# Fitting a nanobody to an ornithine acyltransferase

The target is L-ornithine N(alpha)-acyltransferase from Roseobacteraceae, possibly a single domain of it. The site is a largely hydrophobic helical surface and the strands beside it.

Target sequence: MLAVAPSFALRYARGADDLAAVQRLRYEVFAAELGAAGPGVCHVAQREADAFDPHASHLMLEDIAGERPHLAGVYRIMDRAQASAAGGFSSAAEFDLGPLIDSGRPLLELGRSCLRPAYRGGRAMHVLWAGLAAHIRTTGAEVLFGAASFAGTDPDALSAPLQMLMADHLAPVDLRTRAWGAGAVRVTPAGPGDRKAAMRATPPLIKAYLRIGGVVGQDAYVDRHFGTTDVCMILDVTTLPPQVAAQYGRRGDLGR

Starting nanobody: QVQLQESGGGLVQAGGSLRLSCATSTHIDSDYVMAWFRQAPGKEREFVAVLLLFFGLTDYANSVKNRFTISRDNAKNTVYLQMNSLKPEDTAVYYCAALDLSEQDLTRIIPDNWGQGTQVTVSS

Numbering runs sequentially along each chain, without an antibody scheme. Initially, the binder's CDR2 loop covers target H126, W129, A133 and I136, while CDR3 reaches target L10 and Y12.

All structures and effects on binding described here are computed, not measured. Each variant makes swaps in the binder and is compared with the baseline, the best design so far.

## 1. F54R

What happens when F54R puts an arginine in CDR2?

Prediction: The modelled interaction gets much weaker, and the baseline stays. Binder F54 rests against target A133, I136 and L240, whereas the variant has no reliable bound arrangement. This nonpolar patch probably cannot compensate for burying a charge.

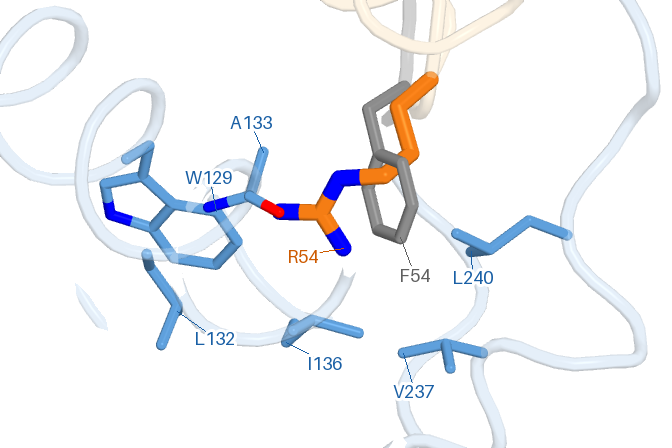
F54R overlaid on the baseline pose near target A133, I136 and L240, with the old side chain gray, the new one orange and target residues blue. Here and below, any dashes link polar atoms that lie close in one sampled model; the discussion ignores those that don't recur across predictions.

## 2. L57M and I109L

How do L57M in CDR2 and I109L in CDR3 fare together?

Prediction: The pair is predicted to diminish binding and is dropped. Binder M57 adds target H126 and I212 to the existing W129 contact, but binder L109 keeps only target L10, losing V127. The nanobody shifts, separating its F55 from target I136. Preserving hydrophobicity apparently does not guarantee the same fit.

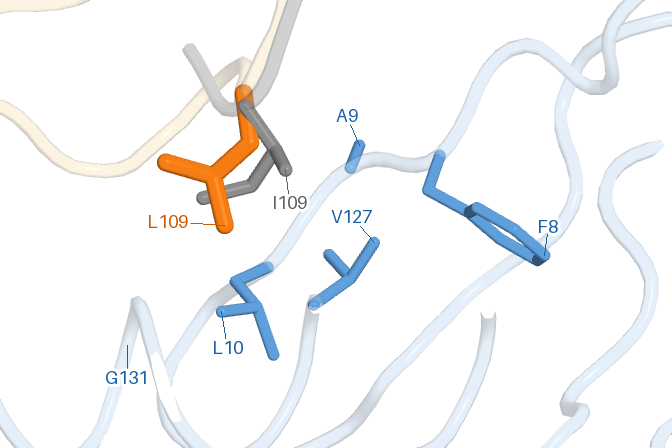
I109L beside target F8, L10 and V127.

## 3. L106Y

What does L106Y do in CDR3?

Prediction: This variant is far less likely to bind, by the model, so leucine stays. Binder L106 lies against target Y12 and A134; with tyrosine, the nanobody cannot be placed with confidence. The larger, rigid ring may not fit there.

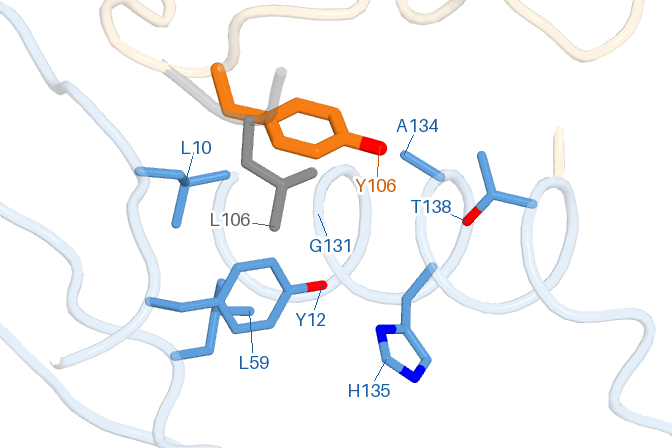
L106Y among target L10, Y12, A134 and T138.

## 4. S102A, L106V and T107E

What follows from combining S102A, L106V and T107E in CDR3?

Prediction: These swaps are predicted to diminish binding sharply, and none is kept. In the baseline, binder S102 has no lasting contact and T107 only grazes target A9 and L10. Shortening binder L106 could remove support from target Y12 and A134, but no dependable pose emerges and the effects cannot be separated.

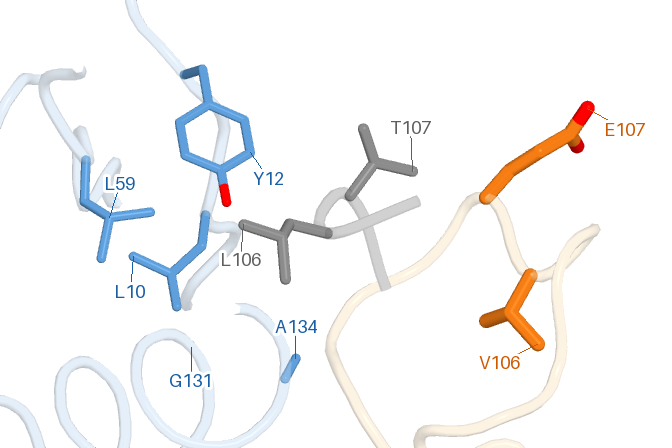
L106V and T107E overlaid on the baseline pose near target L10, Y12 and A134.

## 5. D29N and F54L

How does the design respond to D29N in CDR1 with F54L in CDR2?

Prediction: The modelled interaction becomes far weaker, leaving the baseline unchanged. Binder D29 has no stable partner, while F54 covers target A133, I136 and L240. The variant lacks a convincing pose, perhaps because leucine fills that patch less fully, though D29N may contribute.

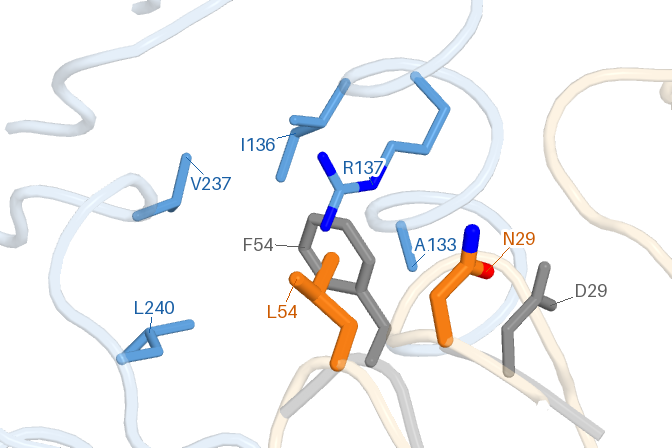
F54L and D29N with target A133, I136, R137 and L240.

## 6. L101M and I109L

What is the effect of L101M and I109L, both in CDR3?

Prediction: By the model, the nanobody is much less likely to bind, and both swaps are set aside. Binder L101 skims target A130, A133 and A134, and binder I109 meets target L10 and V127. With no trustworthy pose for the variant, contacts cannot explain why such mild changes cost so much.

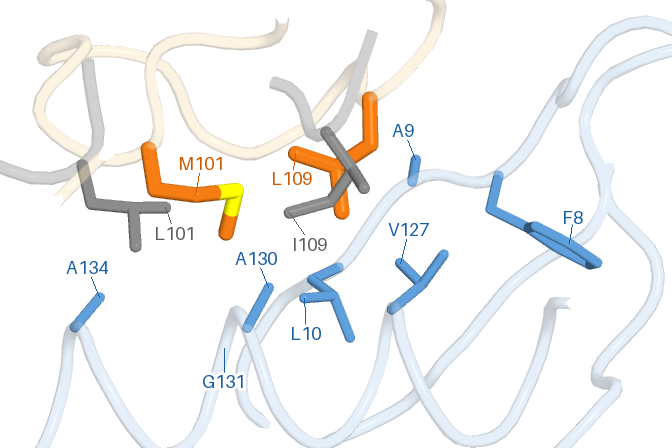
I109L and L101M near target L10, V127, A130 and A134.

## 7. L53V

Does shortening a CDR2 side chain with L53V matter?

Prediction: L53V is predicted to boost binding and enters the baseline. Binder L53 has no consistent contact, and V53 merely brushes target Q243. As the pose shifts, binder L52 trades target A130 for H126, and binder F37 gains target R123. The benefit may be indirect, with the branched valine altering how CDR2 sits.

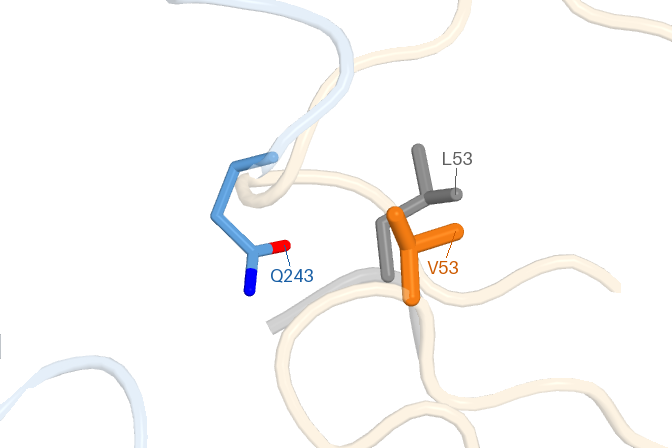
L53V beside target Q243.

## 8. L57M

How does L57M perform alone?

Prediction: The modelled interaction gets weaker, so L57 remains. Either side chain lies against target W129 and I212, but the pose moves and binder D59 loses its hydrogen bond to target H126. Flexible methionine may seat CDR2 less well than leucine, which would also fit variant 2.

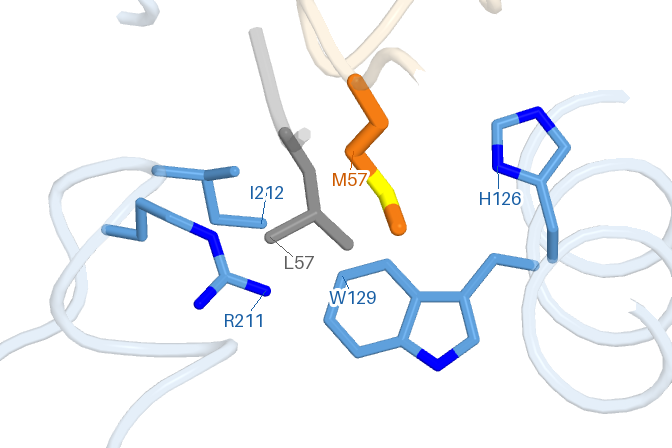
L57M among target H126, W129, R211 and I212.

## 9. D29N and F54L

What do D29N and F54L do on a baseline carrying V53?

Prediction: They are predicted to diminish binding and are not retained. Binder L54 keeps target A133 and I136 but misses L240, which phenylalanine reaches. Binder N29 loses a faint contact with target A245, and the shifted pose parts binder L57 from target I212. Reduced reach at position 54 is a plausible cause, though not an isolated one.

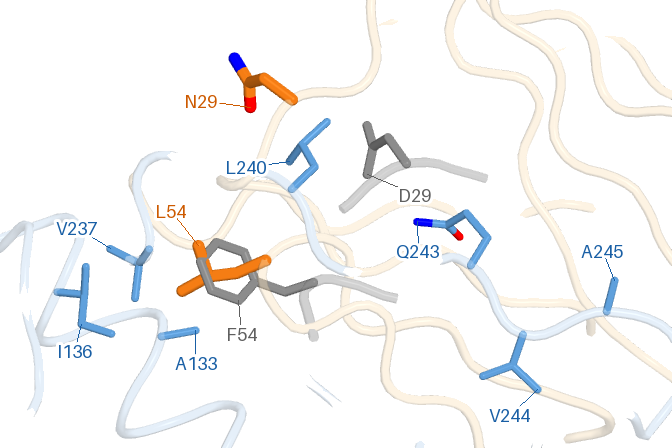
F54L and D29N with target A133, I136, L240 and A245.

## 10. D31Y and T107E

What comes of pairing D31Y in CDR1 with T107E in CDR3?

Prediction: The variant is more likely to bind, by the model, and becomes the baseline. Binder E107 forms a salt bridge with target R14, which threonine only grazes. Binder Y31 gives up aspartate's bridge to target R137, but neighbouring binder Y32 settles onto target A133, A134 and R137. The new charge pair and aromatic packing may outweigh the losses, although neither swap can take sole credit.

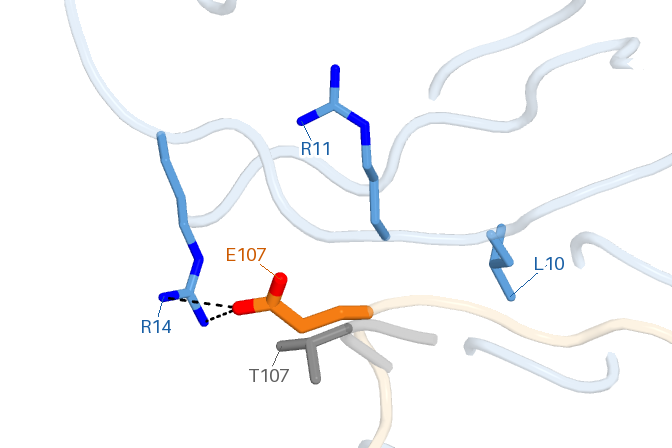
T107E near target L10, R11 and R14.

## 11. R108L, I109L and P111V

How do R108L, I109L and P111V in CDR3 affect the design?

Prediction: The modelled interaction gets stronger, and all three carry forward. Binder L108 preserves arginine's backbone hydrogen bond to target L10 and now leans on L10 instead of A9. Binder L109 and V111 have no persistent contacts, but binder I110 gains target F8 and A9, and binder D105 gains a backbone hydrogen bond with target R14. Together, the swaps seem to reseat CDR3 along the target strand, possibly helped by removing proline's constraint.

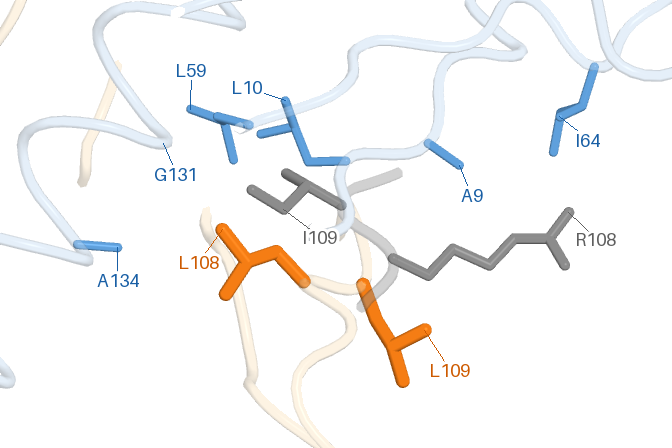
R108L and I109L near target A9, L10 and I64.

## 12. L106V, I110T and V111F

Where do the CDR3 swaps L106V, I110T and V111F lead?

Prediction: Binding is far less likely, by the model, and the baseline holds. There, binder L106 only skims the target and V111 has no steady partner, while I110 covers target F8 and A9. Smaller, polar threonine might undo that packing, but the variant yields no credible pose and the other swaps may matter.

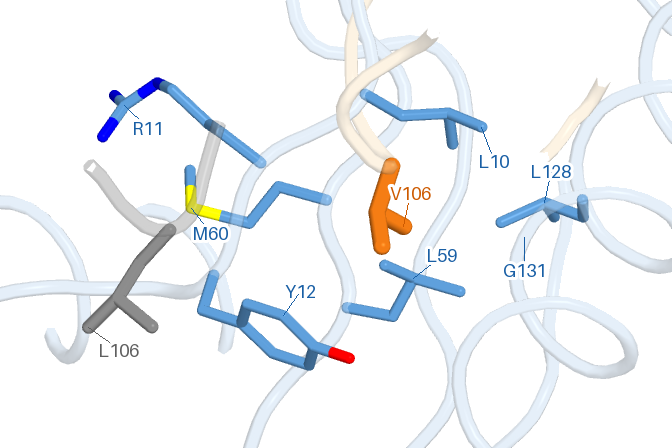
L106V overlaid on the baseline pose near target L10, R11 and Y12.

## 13. S30T

What does the extra methyl group of S30T do in CDR1?

Prediction: It is predicted to diminish binding, so serine stays. Binder S30 lightly touches target R137, while T30 makes no regular contact. That small difference does not clearly explain the result.

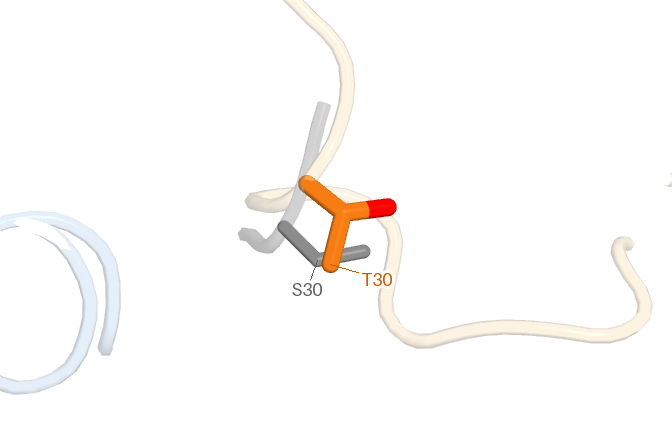
S30T, with no target residue close enough to be drawn.

## 14. F54L, L108N and I110T

What results when F54L in CDR2 joins L108N and I110T in CDR3?

Prediction: The modelled interaction weakens greatly, and the variant is discarded. Binder L54 retains target A133 and L240 but loses I136, R137, V237 and Q243. Binder N108 lets go of target L10, and binder T110 leaves target F8 and A9, only brushing M1. Eroding both hydrophobic patches probably explains the drop, though each swap's share is unknown.

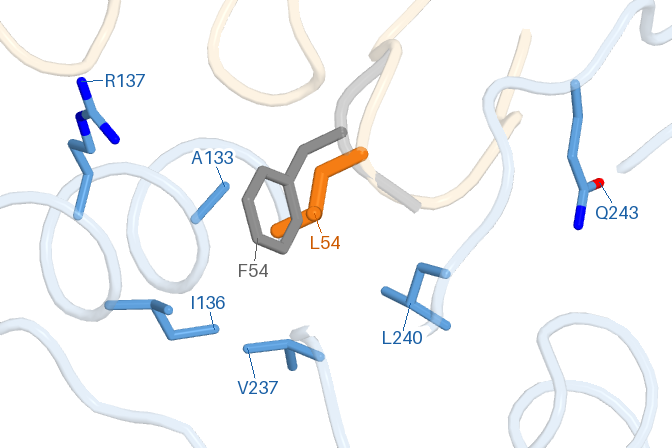
F54L among target A133, I136, R137, V237, L240 and Q243.

## What this target wants

The best design is variant 11, carrying D31Y, L53V, T107E, R108L, I109L and P111V. By the model, it is far more likely to bind than the starting nanobody, and its interface is confidently predicted.

Final nanobody: QVQLQESGGGLVQAGGSLRLSCATSTHIDSYYVMAWFRQAPGKEREFVAVLLVFFGLTDYANSVKNRFTISRDNAKNTVYLQMNSLKPEDTAVYYCAALDLSEQDLELLIVDNWGQGTQVTVSS

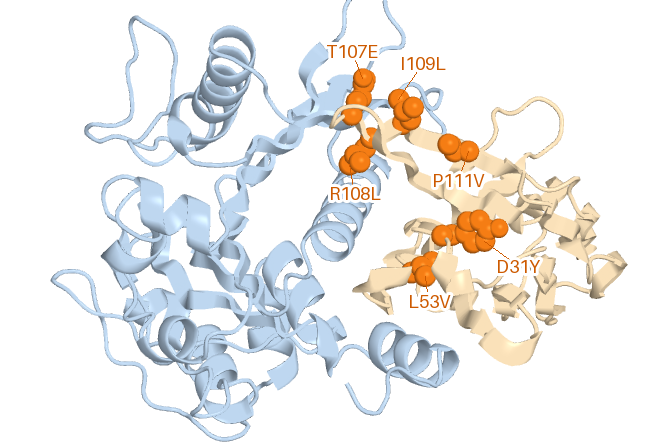
The final complex, with the target pale blue, the binder pale orange and side chains that differ from the start as orange spheres.

The predictions favor a hydrophobic CDR2. Aromatic binder F54 and F55 cover the patch around target A133 and I136, while binder L52 and L57 lie against target W129. Binder D59 supplies a hydrogen bond to target H126, and valine is preferred to leucine at binder position 53. From CDR1, binder Y32 adds a ring against the target helix from A130 to R137.

In CDR3, they favor aliphatic binder L108 and I110 along target F8 to L10, with backbone hydrogen bonding to L10. Binder E107 belongs to a favorable pair, though its salt bridge to target R14 does not persist in the final model.

The predictions disfavor arginine at binder position 54, methionine at 57, tyrosine at 106 and threonine at 30. Shrinking F54 or making positions 108 and 110 small and polar also looks costly, although that evidence comes from combined swaps.